The target is a DUF4292 domain-containing protein from an Acidobacteriota bacterium.

Target sequence: MPRVLAFLAIATILAGCRTARPAGEETPVAPLTSASPADAARQLTVRRAQLTGERSLLRIRATNGDRSQSFRAQLQIDNSNRMLLTAYTPLGTTAIRLYADASEVTFINDLEGTWWHGTTADFANSFGFFGTTSPYSMALLIVGLPAEGSITYDYAATGLSRANVGDVAVTYDPPSYPPQHVTIARGSQKLEIETLESAMTTARVAKPEAANGYRCCVAPRL

Starting minibinder sequence: MTAEEIAAYEYVYSFDPMFFLEFLGFEPTEEDKRRYRRNKRYARYLLEKGDAEKLRKFLKKIRRN

A model of the two together, with the target as the first chain:
Amino acid sequence: MPRVLAFLAIATILAGCRTARPAGEETPVAPLTSASPADAARQLTVRRAQLTGERSLLRIRATNGDRSQSFRAQLQIDNSNRMLLTAYTPLGTTAIRLYADASEVTFINDLEGTWWHGTTADFANSFGFFGTTSPYSMALLIVGLPAEGSITYDYAATGLSRANVGDVAVTYDPPSYPPQHVTIARGSQKLEIETLESAMTTARVAKPEAANGYRCCVAPRL
Amino acid sequence: MTAEEIAAYEYVYSFDPMFFLEFLGFEPTEEDKRRYRRNKRYARYLLEKGDAEKLRKFLKKIRRN
């Protein structure tokens, strides 16, 4: 079984199946350099204000107690409070999709053909790991930008070094923008996120739809 | 590998979405968790046996139901 050739063929097919390039341009995220932590804070505030959108390819290791799983994911954000996280199978096809905007959250489990839909307010009020912030705000922190809300920041001259959101700790090691490695931790839960690629984009995040025949099943619980 | 074997490999060896849901504050039912584990075990069995026709039918069933 030529596993390497199968991976190359699948990657080629996925690249060829991008029938509509994003309407916007993609440009590399320029590294942050500044004179001081205070200068970095000002520059990142300006970059946040000028954000049109961003696409990042991530490697994520999720740990809950003594269990862990690793996967690749794409994170897309725009300037209208939309985010889409797509997690991939080892062969590069879609496993799950998590969408959120200012009013709603949609989770699609492509492996089982199921989906769930709820309000962002229900998420904010009952949501364990993201506690006192929205999925969009957490997506901003993952890409190394300051977000709205009750968040305490530490900066280095090269970018964010830490963000605290209630009992959730976000650590950037090294401090850099775009970020290289982000750890999000709460109690025994941890996400370790490595940025593999990042680009600025003008493309709008589209709300995904589950295919016909998907079954609505999962609801949030506290 | 056939297309069915590729799809089964992807299904069997992907991460556990029920595990990811816990980070989002979702609580899948115990039935959902059992069904997911059972489905992965059966898909793995069919993949190892090379039964392409049953594998195709099974994967279609779990993705449409």
């Amino acid at each position: 079984m030529p596993r390497v050739l199968a991976f190359l063929a699948i990657a080629t097919i996925l690249a060829g199946c991008r029938t509509a390039r994003p309407a916007g341009e993609e440009t590399p995220v320029a590294p942050l350099t500044s004179a001081s932590p205070a200068d970095a804070a000002r520059q990142l505030t300006v970059r946040r204000a000028q954000l049109t959108g961003e696409r990042s390819l991530l490697r994520i290791r999720a740990t809950n107690g003594d269990r862990s799983q690793s996967f690749r994911a794409q994170l897309q954000i725009d300037n209208s409070n939309r985010m889409l996280l797509t997690a991939y199978t080892p062969l590069g096809t879609t496993a799950i999709r998590l969408y959120a905007d200012a009013s709603e959250v949609t989770f699609i489990n492509d492996l089982e053909g199921t989906w769930w839909h709820g309000t962002t307010a229900d998420f904010a009020n009952s949501f364990g790991f993201f506690g006192t912030t929205s999925p969009y705000s957490m997506a901003l922190l993952i890409v190394g930008l300051p977000a709205e809300g009750s968040i305490t920041y530490d900066y280095a001259a090269t970018g964010l070094s830490r963000a605290n959101v209630g009992d959730v700790a976000v650590t950037y090691d090294p401090p850099s923008y775009p970020p290289q490695h982000v750890t999000i931790a709460r109690g025994s839960q941890k996400l370790e996120i490595e940025t593999l690629e990042s680009a600025m984009t003008t493309a709008r995040v589209a709300k995904p739809e589950a295919a016909n025949g998907y079954r609505c099943c999962v609801a949030p619980r506290l | 590998m056939t297309a069915e074997e590729i799809a089964a490999y992807e299904y069997v060896y992907s991460f556990d979405p029920m595990f990811f849901l816990e980070f989002l504050g979702f609580e899948p039912t115990e039935e959902d968790k059992r069904r997911y584990r059972r489905n992965k075990r059966y898909a793995r069995y069919l993949l190892e046996k090379g039964d392409a026709e049953k594998l195709r039918k099974f994967l279609k069933k779990i993705r449409r139901n």

None of these binders has been made or tested; every structure and binding effect is a computed prediction.

What does P17S + D32E do to the starting binder?

Prediction: Computed binding holds about level, and the starting design remains the baseline. In the binder's second helix, Pro17 rests against target Asn109 and Leu111, whereas Ser17 uses its hydroxyl to hydrogen-bond with Asn109. In the third helix, the longer Glu32 reaches target Cys217, where Asp32 has no lasting contact. These new contacts bring no net gain.

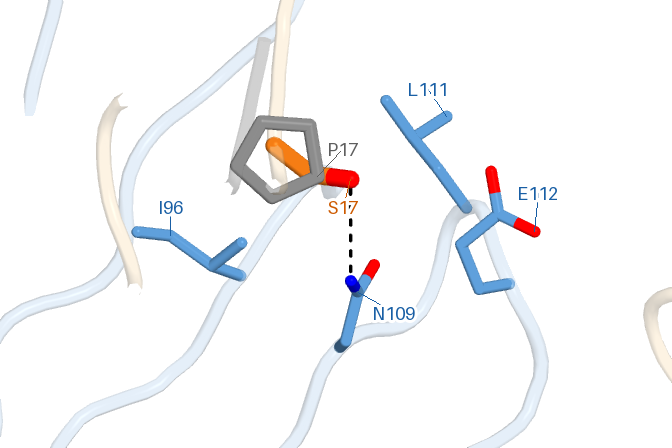
Close-up of P17S near target Asn109 and Leu111, with the old side chain in gray, the new one in orange and target residues in blue. These views use one predicted model apiece and draw its polar contacts as dashes; the text follows the consensus of the predictions, so the two can differ.

How does P17S + R64G compare with the baseline?

Prediction: Computed binding goes up, and this mutant becomes the baseline. Ser17 again hydrogen-bonds to target Asn109. Near the binder's tail, Arg64 only grazes target Asn212 and Gly213, so glycine gives up little. Elsewhere, binder Glu10 gains hydrogen bonds to target Thr89 and the Leu91 backbone. The serine and Glu10 bonds also appear in the previous mutant, so they alone do not explain the gain.

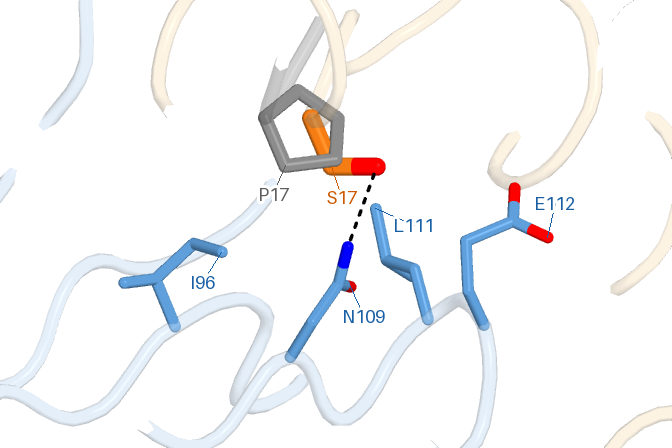
P17S beside target Ile96, Asn109, Leu111 and Glu112.

What happens with R63N + N65A at the binder's C-terminal end?

Prediction: The pair is expected to hurt, and the baseline stays. Arg63, in the fourth helix, lies against target Leu111 and hydrogen-bonds to its backbone. The shorter asparagine only brushes that loop. Position 65 has no stable contact as either asparagine or alanine, making the lost arginine the likelier cause.

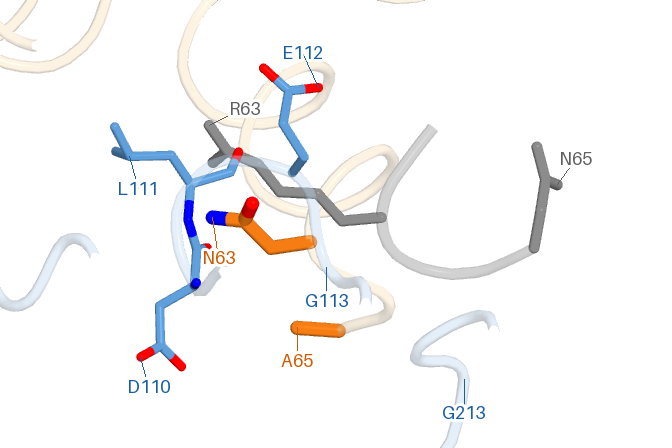
R63N + N65A near the target loop from Asp110 to Gly113.

How does the binder respond to R35K + R63Y?

Prediction: Computed binding goes down, so neither change is kept. Arg35, in the third helix, leans on target Arg215 despite their like charges, and Lys35 loses that contact. Tyr63 still touches target Leu111 but lacks the hydrogen bond to its backbone. The binder also shifts, and its Glu10 loses hydrogen bonds to target Thr89 and Leu91. Either change could be responsible.

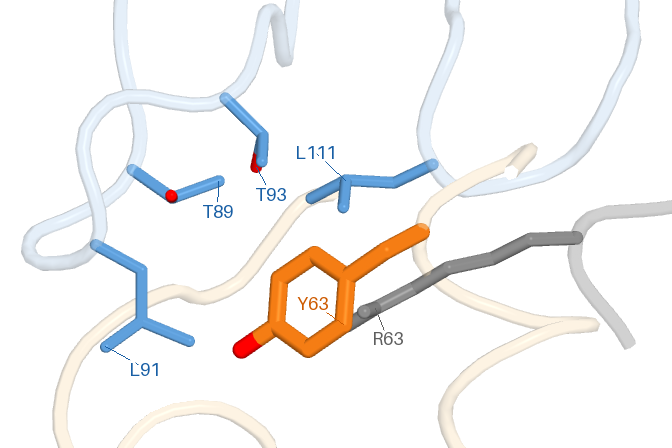
R63Y with target Thr89, Leu91, Thr93 and Leu111, the old binder overlaid on the new pose.

What is the effect of I6T + F23A?

Prediction: Computed binding is about unchanged, and the baseline stands. Ile6, in the first helix, packs against target Leu91, which threonine hardly reaches. Phe23, in the second helix, spreads over target Ala62, Thr63, Asn64, Phe129, Gln189 and Leu191, a patch that alanine only skims. New contacts, including binder Leu21 with target Phe127, may compensate, but the tolerance of so much lost packing is not well explained.

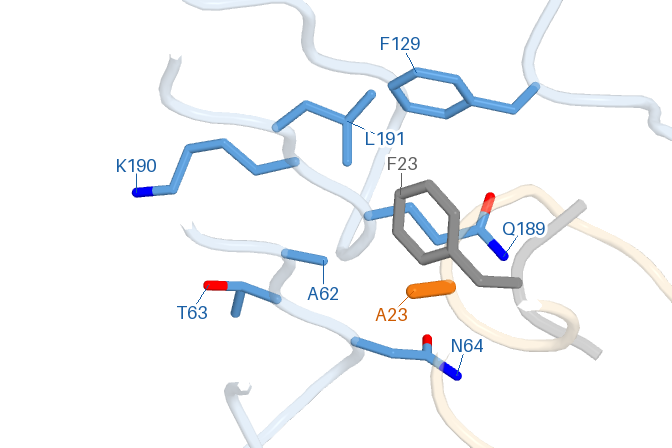
F23A among target Ala62, Thr63, Asn64, Phe129, Gln189 and Leu191.

Where does E10S + R63L leave the binder?

Prediction: This mutant is predicted to diminish binding sharply and is set aside. From the first helix, Glu10 hydrogen-bonds to target Thr89 and the Leu91 backbone, while the short serine makes only glancing contact. Leu63 keeps the packing on target Leu111, but its hydrocarbon side chain cannot replace arginine's hydrogen bond. Losing polar anchors at both ends of the chain plausibly accounts for the drop.

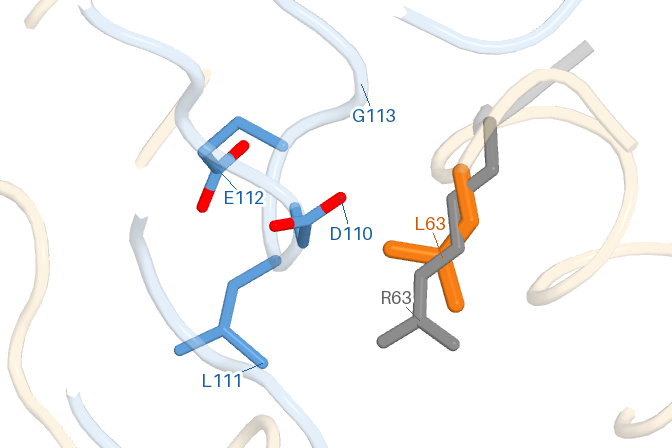
R63L next to target Asp110, Leu111, Glu112 and Gly113.

What follows from F15R + L21I?

Prediction: Computed binding falls steeply, with no reliable bound structure, and the baseline is retained. Phe15, in the loop after the first helix, sits among target Gln69, Phe71, Ala87, Ala95, Ile96 and Leu111. Arginine would put a charge into this largely nonpolar pocket, a likely source of trouble. However, isoleucine's branching near the backbone could also disturb the second helix, where Leu21 meets target Phe107.

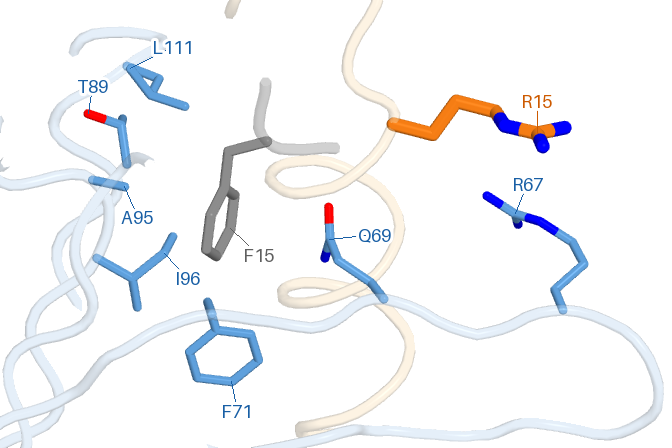
F15R laid onto the earlier design's pose, with target Gln69, Phe71, Ala95, Ile96 and Leu111.

What comes of F23L + L24F in the second helix?

Prediction: The swap is expected to hurt and is not adopted. Leu23 keeps only target Ala62 and Leu191 from the phenylalanine's broad patch. Phe24 meets target Leu85, Leu98 and Phe130 in place of leucine's partners, Phe107 and Phe127, and binder Ser17 loses its bond to target Asn109. Since a mutant with Ala23 holds level, the bulkier residue at 24 is the stronger suspect, perhaps because it reseats the helix.

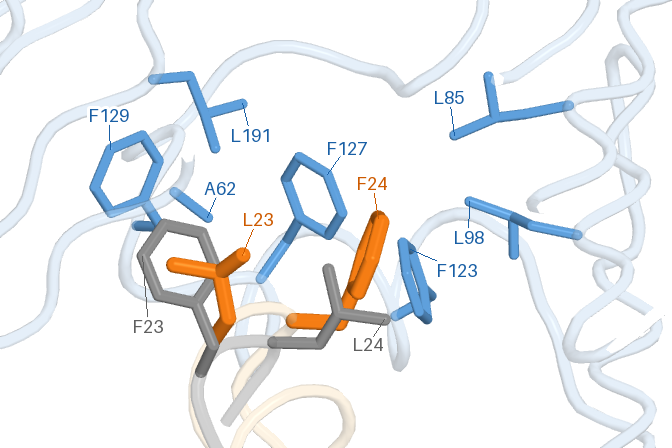
F23L + L24F with target Ala62, Leu85, Leu98, Phe127, Phe129 and Leu191.

What does E10S do by itself?

Prediction: Down goes computed binding, and the baseline keeps Glu10. Serine still touches target Thr89 but makes neither of glutamate's hydrogen bonds, suggesting that this loop calls for a longer polar side chain. Binder Arg63 also loses its bond to target Leu111. The decline is smaller than with E10S + R63L, which implies that R63L carries a cost of its own in that pair.

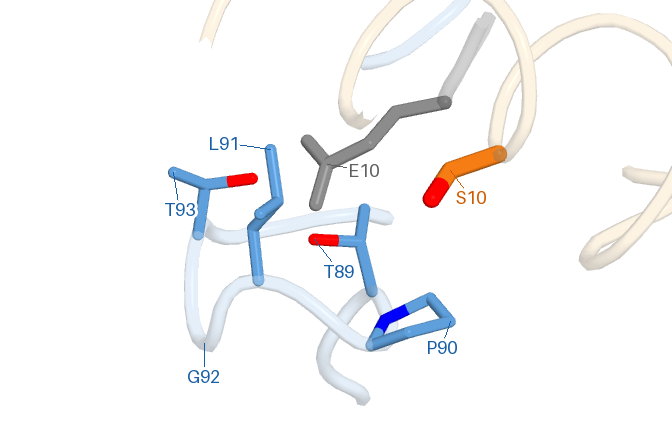
E10S beside the target loop from Thr89 to Thr93.

How does L21M + L24G fare?

Prediction: The expected harm is large, the mutant has no dependable bound pose, and both changes are dropped. In the baseline, Leu21 and Leu24 both press on target Phe107, and Leu24 also reaches Phe127. Methionine remains hydrophobic, whereas glycine removes the side chain and tends to loosen helices. That points toward L24G, although the pair does not isolate it.

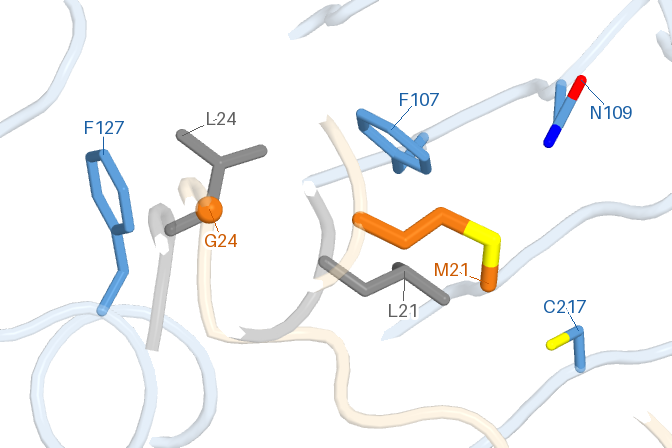
L21M + L24G near target Phe107, Asn109 and Phe127.

Does N65S, at the binder's last residue, alter binding?

Prediction: It leaves computed binding essentially the same, and the baseline continues. Neither asparagine nor serine holds a contact with the target, as might be expected of a loose chain end.

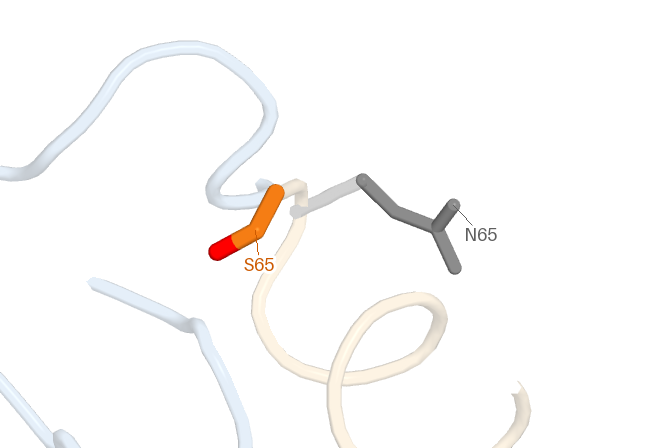
N65S with the old binder overlaid on the new pose and no target residue near enough to draw.

What does I6L + F26Y bring?

Prediction: The pair is predicted to boost binding and forms the new baseline. Leu6 touches target Leu91 more lightly than isoleucine does. In the loop after the second helix, Phe26 lies against target Phe107, Trp116 and Phe123, while Tyr26 moves to Phe127, Val218 and Ala219. Binder Leu24 gains backbone hydrogen bonds with target Gly128 and Phe129. Tyrosine's hydroxyl may favor this new seating, though the two changes share the credit.

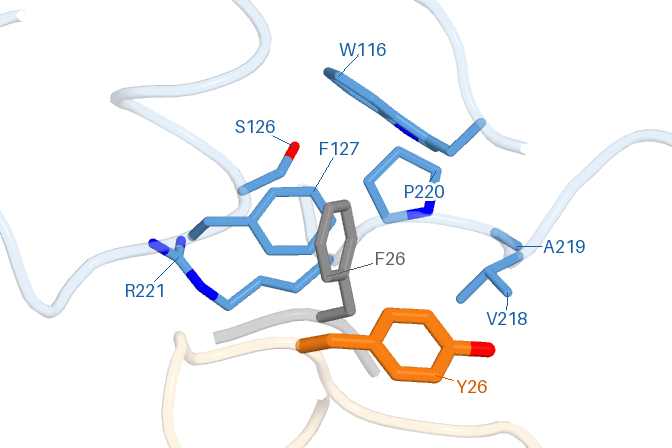
F26Y with target Trp116, Phe127, Val218 and Ala219.

What is the result of F19G + K40Y?

Prediction: Computed binding drops a long way, leaving the baseline in place. Phe19, in the second helix, covers target Ala62, Asn64, Arg67, Ser68 and Gln69, and glycine leaves that surface almost bare. Lys40, in the third helix, forms a salt bridge with target Glu112, while the uncharged tyrosine finds no lasting partner. Both losses could contribute.

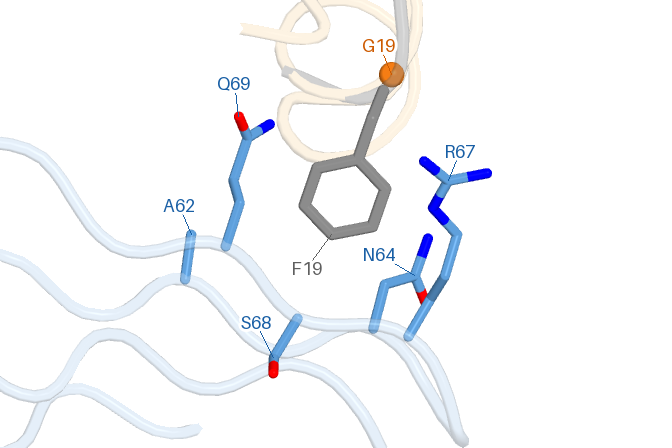
F19G beside target Ala62, Asn64, Arg67, Ser68 and Gln69.

How do the neighboring changes L21A + E22G turn out?

Prediction: They are expected to hurt badly and are not carried forward. Ala21 still meets target Phe107, and position 22 only grazes target Gln189 with either residue, so the direct contacts explain little. Binder Glu27 does lose touch with target Arg221, and binder Arg63 with the target's Asp110 backbone. A smaller hydrophobic side chain followed by a flexible glycine may destabilize the second helix.

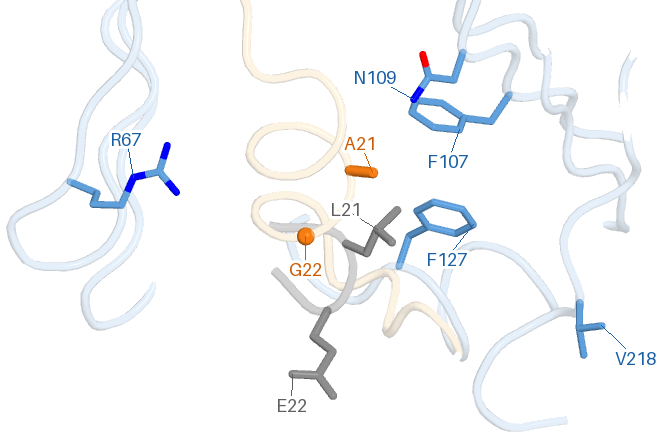
L21A + E22G near target Arg67, Phe107, Asn109 and Phe127.

What happens when S14L + D32E is introduced?

Prediction: Computed binding rises, and the baseline takes on both changes. At the end of the first helix, Ser14 touches target Pro90, while leucine covers both Pro90 and Leu91, a good match for these nonpolar side chains. Binder Leu6 also settles against target Leu91. Glu32 only brushes target Cys217 and Val218, so Leu14 looks the likelier contributor, though it is not tried alone.

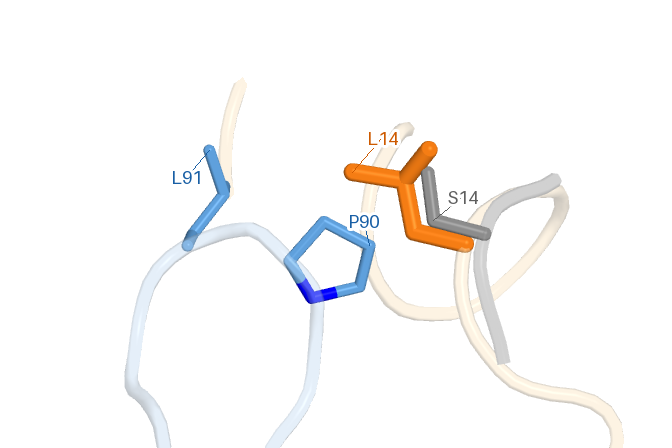
S14L next to target Pro90 and Leu91.

What about Y26F + E32D, which restores two starting residues?

Prediction: A large loss of computed binding follows, so Tyr26 and Glu32 stay. Phe26 leaves target Phe127 for Phe107, Trp116, Phe123 and Val218, and Asp32 rests on target Cys217. Binder Leu24 loses its backbone bond with target Gly128, and binder Leu14 slips off target Leu91. The ring's broader packing does not rescue the mutant, which suggests that the seating seen with tyrosine matters more, although E32D may share the blame.

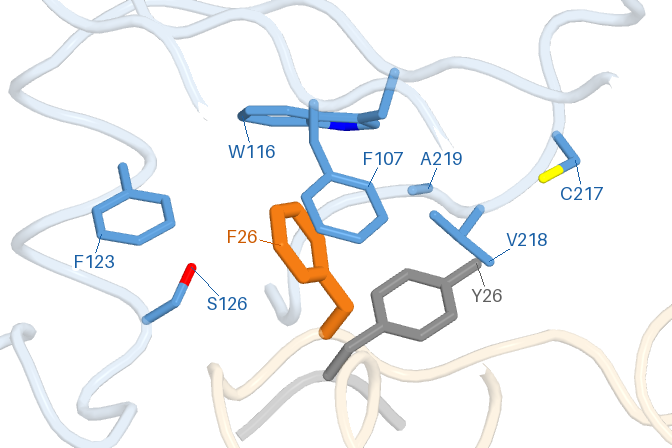
Y26F with target Phe107, Trp116, Phe123 and Val218.

What does L21M do on its own?

Prediction: It is expected to help, and Met21 joins the baseline. Like leucine, methionine packs against target Phe107. Nearby, binder Leu24 gains target Phe130, while binder Phe20 loses Phe107. The flexible, unbranched side chain may let the helix settle better on this aromatic surface. The result also supports blaming glycine in L21M + L24G, though that mutant comes from an earlier baseline.

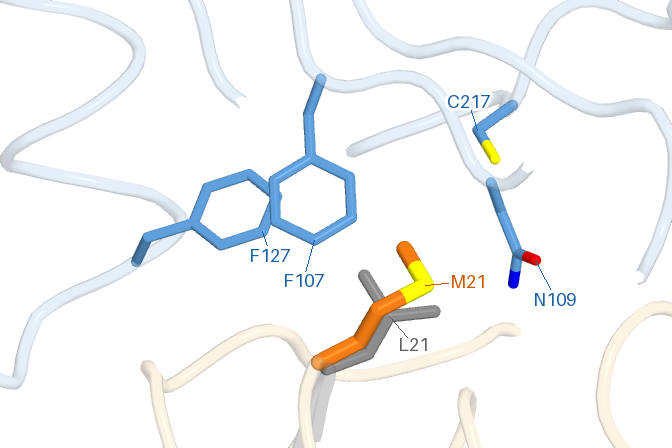
L21M beside target Phe107, Asn109, Phe127 and Cys217.

How does Y26G + R63Q affect the complex?

Prediction: The mutant is predicted to diminish binding greatly, and the baseline holds. Tyr26 packs on target Phe127 and makes a backbone hydrogen bond with Ser126, and glycine loses both. Gln63 keeps arginine's packing and hydrogen bond at target Leu111, though not its contact with Gly113. The missing ring is therefore the more probable cause, but the loss of arginine's charge and reach may add to it.

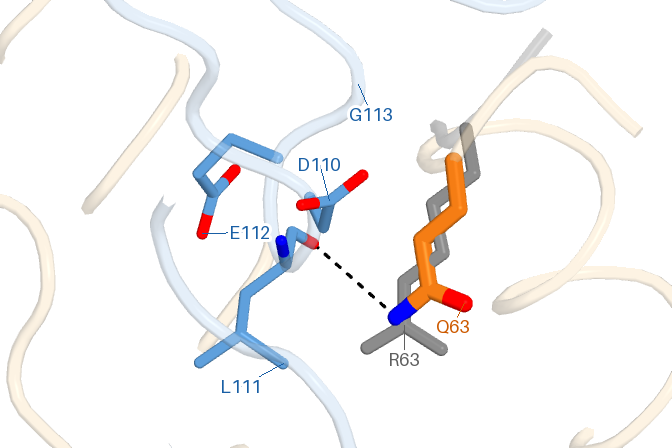
R63Q next to target Asp110, Leu111, Glu112 and Gly113.

The best design overall carries I6L + S14L + P17S + L21M + F26Y + D32E + R64G. It is predicted to bind far better than the starting binder, with a confidently modelled interface.

Final sequence: MTAEELAAYEYVYLFDSMFFMEFLGYEPTEEEKRRYRRNKRYARYLLEKGDAEKLRKFLKKIRGN

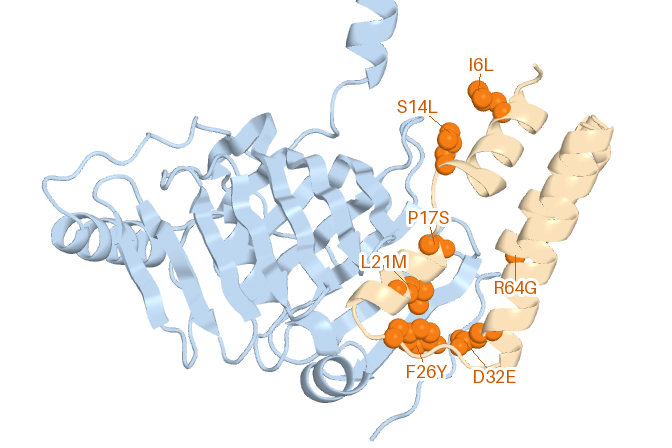
The whole final complex, with the target in pale blue, the binder in pale orange and side chains that differ from the start as orange spheres.

For this target, the predictions favor a hydrophobic center on and around the binder's second helix. Phe15 fills the pocket by target Phe71, Ala95 and Ile96, with binder Phe20 alongside, and Phe19 covers the patch from target Ala62 to Gln69. Methionine at 21 and leucine at 24 suit the aromatic surface around target Phe107, and tyrosine at 26 suits target Phe127. Leucine at 14 matches target Pro90 and Leu91.

Around that center, they favor polar side chains that reach their partners: Glu10 for target Thr89 and Thr93, Ser17 for target Asn109, and Arg63 for the target's Leu111 backbone. Binder Asp16 pairs with target Arg67, and binder Tyr11 and Asn39 hydrogen-bond to target Glu112. Position 65 seems to matter little, and position 23 may be more forgiving than its broad contact suggests.

The predictions argue against shortening Glu10, replacing Arg63, placing a charge at 15, enlarging Leu24, or putting glycine at 19, 22, 24 or 26. Most of these cautions rest on paired changes, so the evidence is most direct for keeping glutamate at 10 and choosing methionine at 21.